# A nanobody against bacterial hemoglobin from Colletotrichum

Target sequence: MAAEAADASVAHDSHPSPASARHEIEAVSAEKMAIIHATAPLLKENAMTITMSFYHSMKDVYPELVAKFARQPRQLSTAILAYCQLLDDPPKLMRGVERIAQIHVDAEITPDLYRLVGAGFVEAVGKVLGDEATDEVLGAWDDAFRVLSDVLIAREKQIYAQAQVTKSVGEN

Starting nanobody, numbered sequentially along its chain: QVQLVESGGGLVQAEGSLRLSCLVSGDIFPLSILGWYRQAPGKQREFVARIFFSNHTHYADSVRGRFTISKDNSKKTLYLQMGSLQPEDTAVYYCRLISSGAYWGQGTQVTVSS

Folding the sequences together gives this model.
């Protein structure tokens, strides 16, 4: 699902121009980013358990989501950990986002699915880490995933809009 | 937009019981992680209980065994059943939604008399 490296040369052009608006997304606060970086090693140590807890919780509630990710389930938490840590490094983040957004459009991933994944991930962190998953830790990772999701959703909207413009022009 | 409205607080004698309710407005219930927090006079707000959207629960040590958090998805309502109440449970109790921003209710006063 997630990509590790992105080819920055894929980016291109011009219309419509939210160029000055790099799609304003609320940033994760410096305080919360510090929590993300400080707790990421602990989450990484527990990544497989967090992923299994995620799928266990989601299997009964949203089995269709589990089916979409079943082919490579152990990558989910690793990808979330990597990309949330990049929220304070926009150039590196955006290289990965471009490829992921196209994959998600092709797979028909919806904004509601991001909410489900975020809720499931934060729940899995809370269940696995117990007392170490304080409100501050859970809130930081929830905000990080929400911001990451907003970035992906914004890019996906652009991809859909570009497809509509191409379709309208082609049908003239 | 999300709003949280607590109710059910009041004055109760030690060893008594109360049930707090929190009505959650918005379409994100039941995906929410919800919790109860409390703030005693002159003290910092502290965690009481949390319920995950899968219905898994977590409690502060000071209330474990005496309090039960639960929810009713059809009524979009979070509950805290408080039993064996003691004067140190006196506080303003707050409902909180953790996912998708930090939303808090206005609080409801619980006073436990000796």
């Amino acid at each position: 699902m997630a990509a590790e490296a992105a080819d920055a040369s894929v980016a291109h052009d011009s219309h419509p121009s939210p160029a000055s608006a790099r799609h304003e997304i609320e940033a994760v606060s410096a305080e919360k980013m510090a929590i993300i970086h400080a707790t990421a090693p602990l989450l990484k140590e527990n990544a497989m358990t967090i992923t299994m807890s995620f799928y266990h919780s989601m299997k009964d509630v949203y089995p269709e989501l589990v089916a979409k990710f079943a082919r490579q389930p152990r990558q989910l938490s690793t990808a979330i950990l990597a990309y949330c840590q990049l929220l304070d490094d926009p150039p590196k983040l955006m290289r990965g986002v471009e490829r992921i957004a196209q994959i998600h459009v092709d797979a028909e991933i919806t904004p509601d699915l991001y909410r489900l994944v975020g809720a499931g991930f934060v729940e899995a962190v809370g269940k696995v880490l117990g007392d170490e998953a304080t409100d501050e830790v859970l809130g930081a990772w929830d905000d990080a995933f929400r911001v990451l999701s907003d970035v992906l959703i914004a890019r996906e909207k652009q991809i859909y809009a570009q497809a509509q413009v191409t379709k309208s022009v082609g049908e003239n | 937009q999300v709003q949280l409205v607590e109710s059910g607080g009041g004055l109760v004698q030690a060893e008594g019981s109360l049930r707090l309710s929190c009505l959650v407005s918005g379409d994100i219930f039941p995906l929410s992680i919800l919790g109860w927090y409390r703030q005693a006079p002159g003290k910092q707000r502290e965690f009481v209980a949390r319920i995950f959207f899968s219905n898994h629960t977590h409690y502060a040590d000071s209330v474990r065994g005496r309090f039960t958090i639960s929810k009713d998805n059809s009524k979009k309502t979070l509950y805290l059943q408080m039993g064996s109440l003691q004067p140190e449970d006196t506080a303003v109790y707050y409902c909180r939604l953790i996912s998708s921003g930090a939303y808090w209710g206005q609080g409801t006063q619980v006073t436990v008399s000796s």

All structures and binding outcomes described here are computed predictions, not experimental measurements.

## CDR2 against the target's D135, K127 and E123

The predicted affinity of the R50Y variant comes out far behind that of its parent, the starting design. The nanobody's R50, in CDR2, forms a salt bridge with the target's D135 and lies against its L138. Tyrosine has no positive charge to offer the aspartate, which may be why the variant cannot be placed reliably on the target. R50 stays.

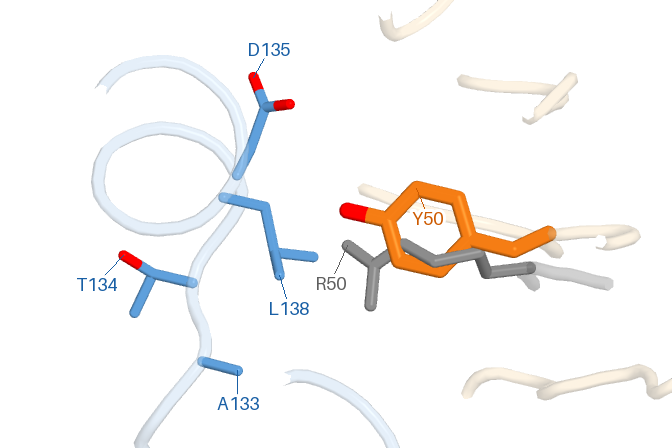
R50Y beside the target's D135 and L138, with the old side chain gray, the new one orange and target residues blue. In every panel, a dashed line is a polar contact in that particular model; the discussion ignores those that don't recur across predictions.

When H56Y is introduced into the parent, modelled binding improves greatly. Both the old and new CDR2 side chains rest against the target's K127, so a change of partner does not explain the gain. A larger aromatic ring may cover the lysine's long aliphatic stem better. This variant becomes the parent.

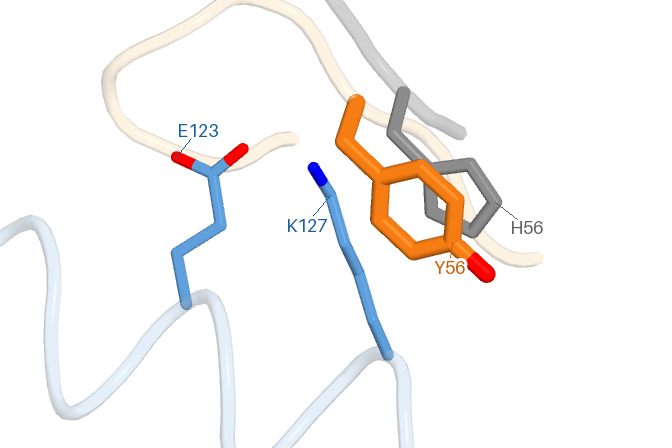
H56Y with the target's E123 and K127.

S54T, also in CDR2, shifts predicted binding favorably. Serine makes backbone and side-chain hydrogen bonds to the target's E123, and threonine keeps them while adding van der Waals contact with the same glutamate. The extra methyl group plausibly tightens the fit without sacrificing the hydroxyl. In CDR3, the nanobody's S100 also comes to rest against the target's R146. S54T is carried forward alongside H56Y.

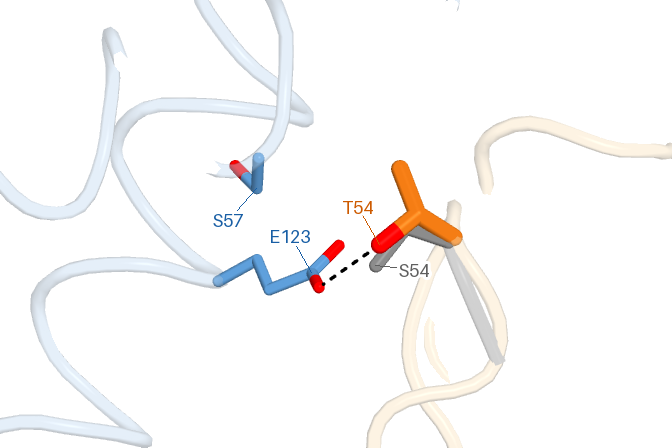
S54T with the target's S57 and E123.

Predicted affinity for the F52L variant goes down sharply. The parent's CDR2 phenylalanine spans the target's E123, G126 and L138, whereas leucine reaches only E123, and the nanobody's L31, F53 and Y56 rearrange their contacts. Glycine leaves a shallow patch on a helix, which a flat ring probably covers better than a shorter, branched chain. F52 is retained.

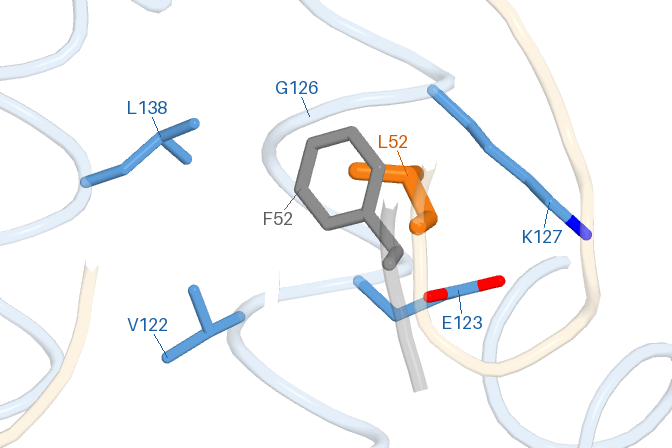
F52L with the target's E123, G126 and L138.

The variant combining F52N, Y56H and S99R falls far behind the parent in computed affinity. It has no dependable bound structure. It gives up the F52 ring and the Y56 contacts with the target's E123 and K127, and it puts arginine where a CDR3 serine only grazed the target's G139 and D142. The earlier variants make both CDR2 mutations suspect, but the loss cannot be divided among the three. None is kept.

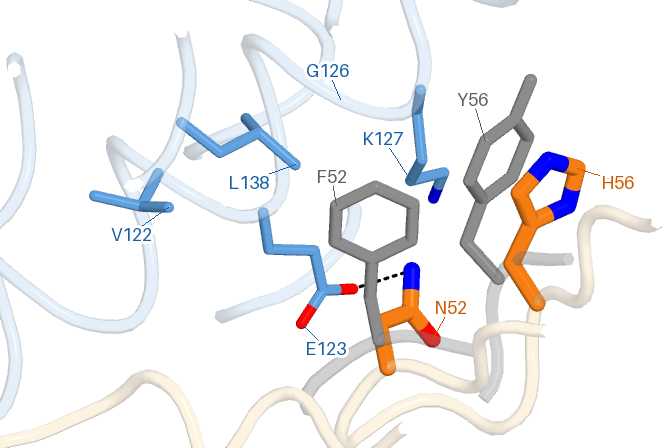
F52N and Y56H with the target's E123, G126, K127 and L138.

With R50F, predicted binding declines steeply. In this parent, R50 hydrogen-bonds to the backbone of the target's A133 as well as meeting its D135 and L138. Phenylalanine could in principle lie against the leucine, but it can make neither polar interaction, and the complex is too uncertain to interpret. The mutation is dropped.

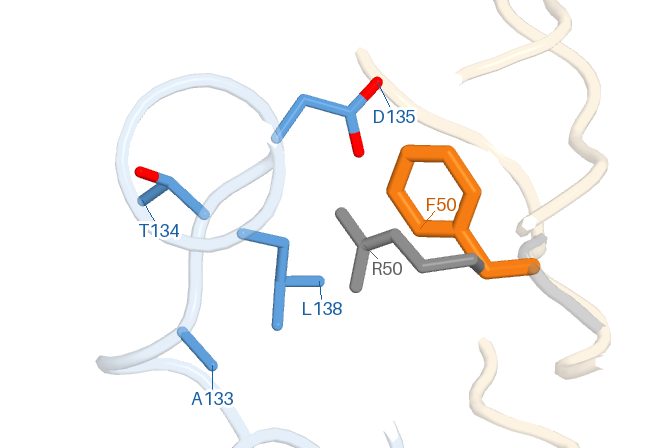
R50F laid onto the parent's pose, near the target's A133, D135 and L138.

R50S shifts modelled binding strongly for the worse. Serine makes no consistent contact with the target, presumably being too short to reach arginine's partners. The losses spread: the nanobody's I33, Y37 and F52 no longer rest against the target's V122, D135 and L138, respectively. This suggests that R50 helps seat the surrounding face, and the parent keeps it.

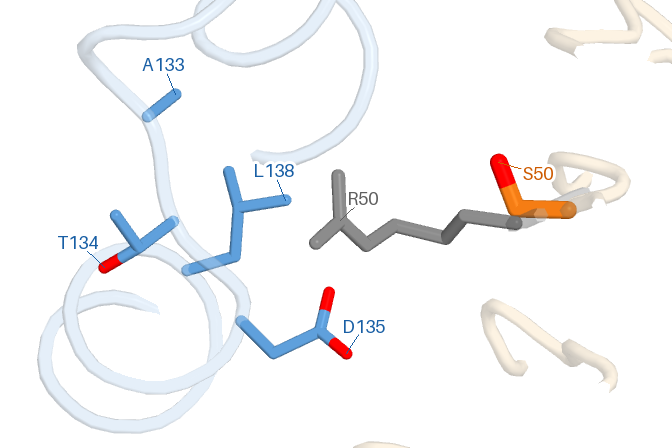
R50S with the target's A133, D135 and L138.

Predicted affinity for the Y56I variant drops a long way. Isoleucine still touches the target's K127 but not its E123. The nanobody's L31 picks up the target's L116, but R50 loses its bond to the target's A133 backbone, and the nanobody's H58 lets go of the target's G130 and D131. Hydrophobicity alone seems insufficient, and the breadth of the ring may steady this whole edge. Y56 stays.

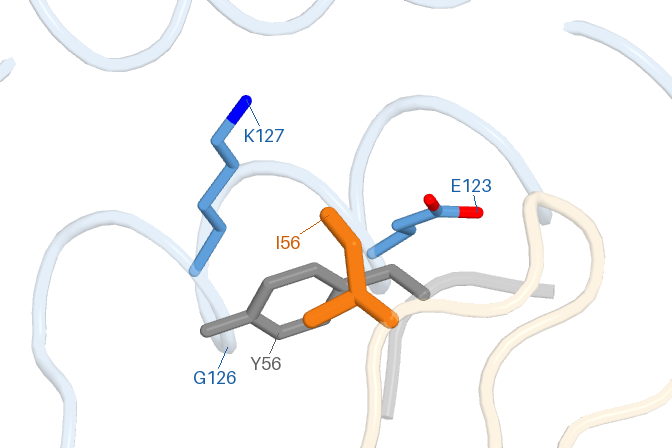
Y56I with the target's E123, G126 and K127.

The computed affinity of the R50D variant comes out far below the parent's. No trustworthy binding mode emerges. Aspartate would replace the salt bridge to the target's D135 with a like charge, although the large losses with neutral residues suggest that removing arginine is damaging enough without repulsion. The parent is unchanged.

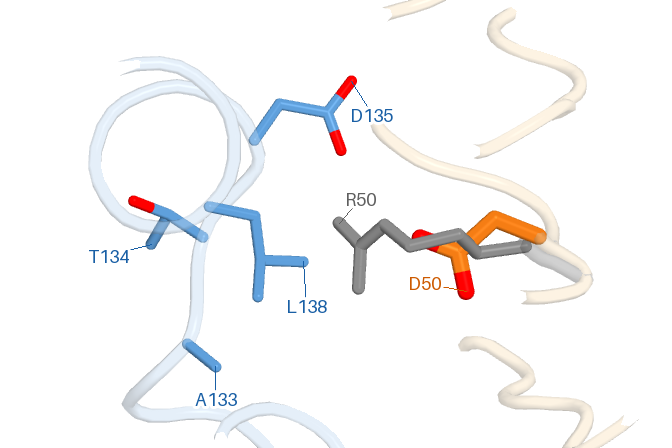
R50D laid onto the parent's pose, near the target's A133, D135 and L138.

## CDR1 and its CDR2 neighbors along the target's helices

When L31I is introduced, predicted binding holds about steady. The CDR1 leucine leans on the target's R115 and A119, while isoleucine, which branches closer to the backbone, finds no stable partner. Those contacts apparently contribute little. The parent keeps L31.

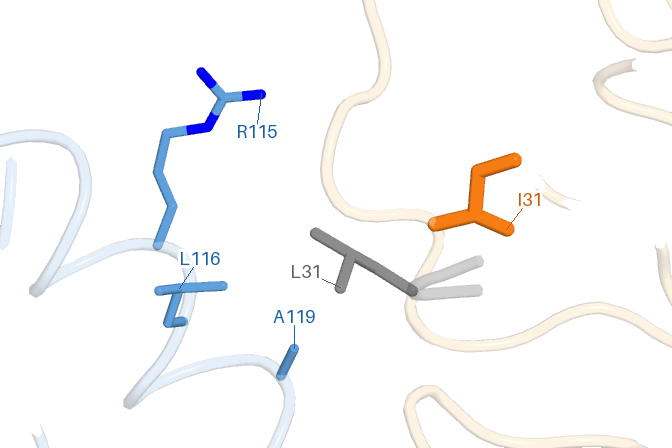
L31I with the target's R115, L116 and A119.

Together, I33L, R50A and T54Y shift computed binding heavily against the design. In the parent, I33 of CDR1 touches the target's V122, R50 pairs with its D135, and T54 hydrogen-bonds to its E123. The variant yields no credible complex in which to follow these contacts. Losing R50 could account for the result, so it says little about the other two mutations. All three are discarded.

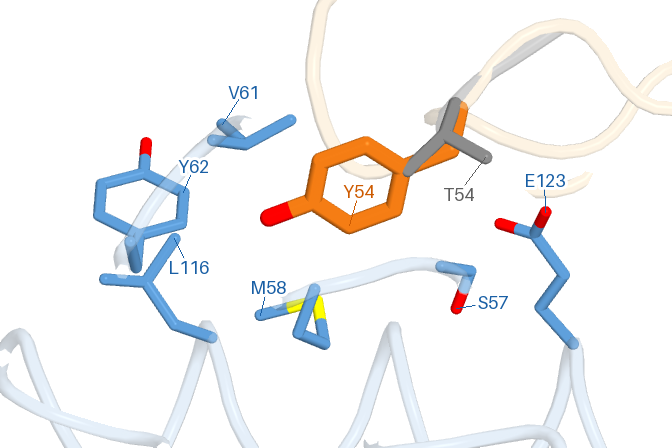
T54Y laid onto the parent's pose, near the target's S57, M58 and E123.

## CDR3 and the target's surface around D142

Predicted affinity goes up for the variant carrying P30V, S99R and S100N. Position 30 in CDR1 has no lasting target contact as either proline or valine. In CDR3, where S99 only brushed the surface, arginine forms a salt bridge with the target's D142 and a hydrogen bond to the backbone of its R115. N100 keeps the contact that serine had with the target's R146 and adds a backbone hydrogen bond to D142. The nanobody's I33 also reaches the target's L138.

The new polar links are an appealing explanation, but no mutation is tested alone, and an indirect effect of P30V on loop shape remains possible. All three pass into the new parent.

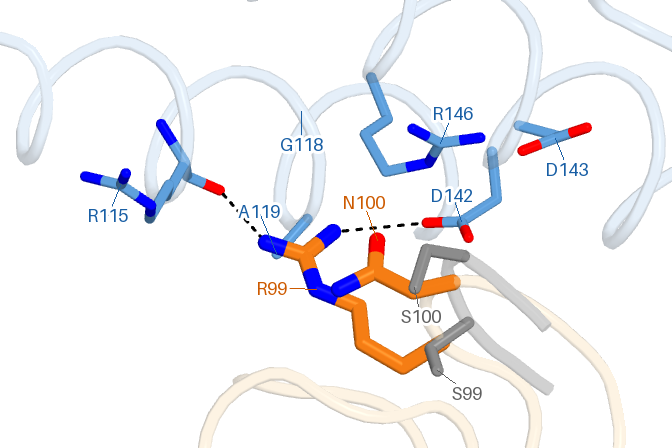
S100N and S99R with the target's R115, D142 and R146.

The modelled affinity of the N100W variant comes out roughly even with the parent's. Tryptophan preserves the backbone hydrogen bond to the target's D142 and spreads across its R115, D142 and R146, while the nanobody's Y56 gains a backbone hydrogen bond to the target's E123. The added contact brings no clear benefit, so this position appears to tolerate bulk without needing it. N100 remains.

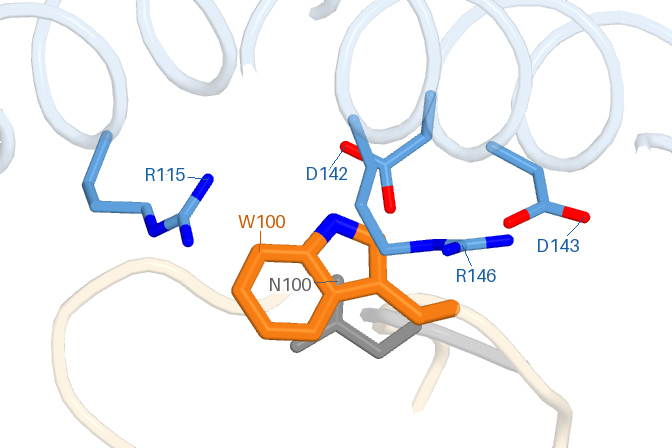
N100W with the target's R115, D142 and R146.

With I98Y, predicted binding barely moves. The CDR3 isoleucine sits against the target's D135. Tyrosine instead hydrogen-bonds to the target's K32 and D143 and lies along its G139, D142 and D143, and CDR2 gains some contacts too. However, the nanobody's R99 and N100 lose their backbone-mediated hydrogen bonds, and I33 leaves the target's L138. Gains and losses may simply cancel, and I98 is kept.

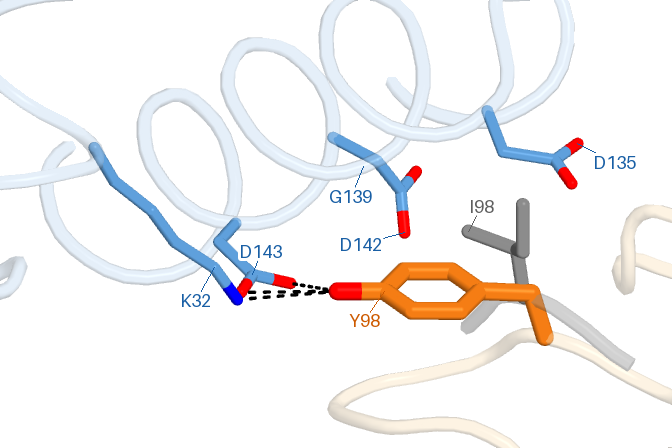
I98Y with the target's K32, D135, G139, D142 and D143.

## The CDR2 face from the target's M58 to D135

Y56F leaves computed binding about where it was. Phenylalanine contacts the target's E123 and K127 just as tyrosine does. Given how histidine and isoleucine fare here, the six-membered aromatic ring seems to be what counts, and the hydroxyl looks dispensable. The parent retains Y56.

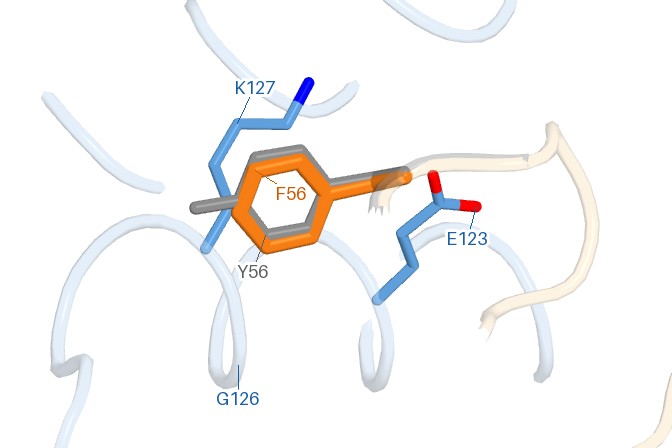
Y56F with the target's E123, G126 and K127.

Predicted affinity goes down when F53Y, N55Y and R99Y are combined. In CDR2, Y53 occupies the same hydrophobic patch as phenylalanine, formed by the target's M58, V61, L116 and A119, and position 55 only skims its E123 either way. Y99 gives up arginine's salt bridge to the target's D142 and its bond to the R115 backbone, though N100 gains a hydrogen bond to the target's R146. The lost charge pair is the most visible cause, but placing a hydroxyl in a nonpolar patch could also cost something. None of these mutations is adopted.

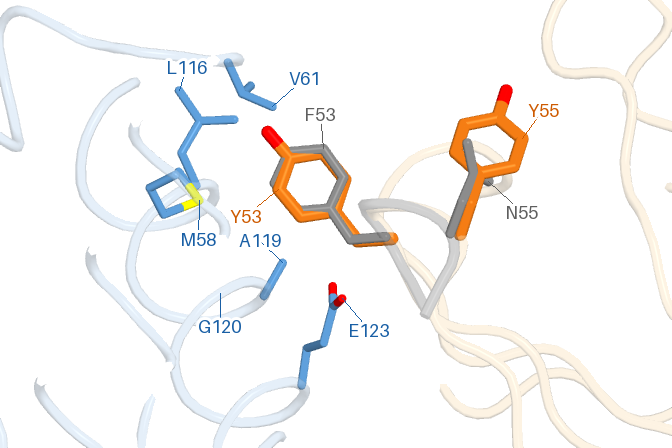
F53Y and N55Y with the target's M58, V61, L116, A119 and E123.

The R50W variant comes out behind the parent in modelled affinity. Tryptophan lies against the target's D135, without arginine's salt bridge or its contact with L138. The nanobody's Y37 loses its own hydrogen bond to D135 and Y56 slips off the target's E123, while L31, I98 and R99 find new contacts. The decline is milder than with the other replacements of R50, perhaps because the large indole fills some of the vacated space. R50 stays.

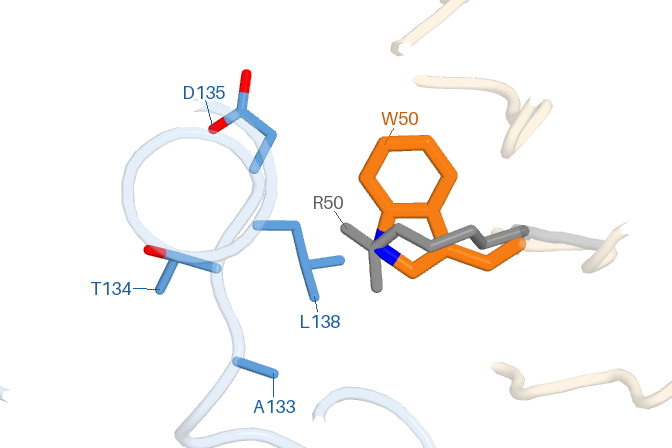
R50W with the target's A133, D135 and L138.

## What the target asks of a binder

The best design carries P30V, S54T, H56Y, S99R and S100N. It is predicted to bind far better than the starting nanobody, and its interface is modelled with confidence.

Final sequence: QVQLVESGGGLVQAEGSLRLSCLVSGDIFVLSILGWYRQAPGKQREFVARIFFTNYTHYADSVRGRFTISKDNSKKTLYLQMGSLQPEDTAVYYCRLIRNGAYWGQGTQVTVSS

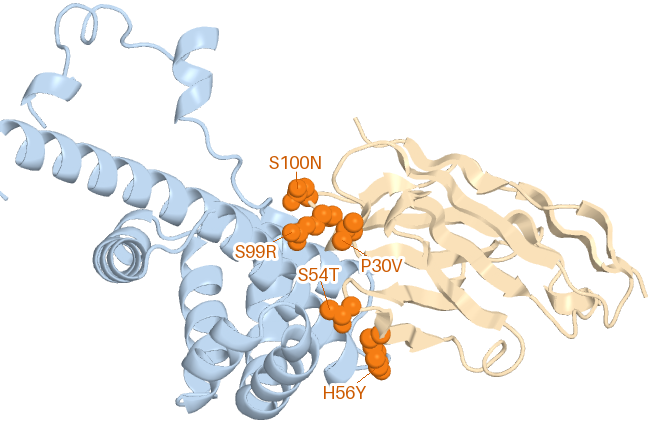
The whole final complex, with the target pale blue, the nanobody pale orange and the side chains that differ from the start as orange spheres.

Above all, the predictions favor arginine at nanobody position 50, paired with the target's D135. Aromatic, small polar and acidic replacements all lose ground. The nanobody's Y37 and R96 engage the same aspartate, though neither is varied.

Along the target's helix from E123 to K127, the models prefer flat rings: phenylalanine at nanobody position 52, and tyrosine or phenylalanine at 56. Branched aliphatic residues at either site, and histidine at 56, are best avoided. At 54, threonine is favored over serine, keeping the hydrogen bonds to the target's E123 while adding contact. The nanobody's F53 covers the hydrophobic patch around the target's M58 and L116, although its contribution is never isolated.

In CDR3, the predictions lean toward arginine at 99, facing the target's D142, on evidence from combined mutations only. Positions 31, 98 and 100 accept the single substitutions tried there with little predicted change, and the extra contacts from large aromatics at 98 and 100 bring no clear gain.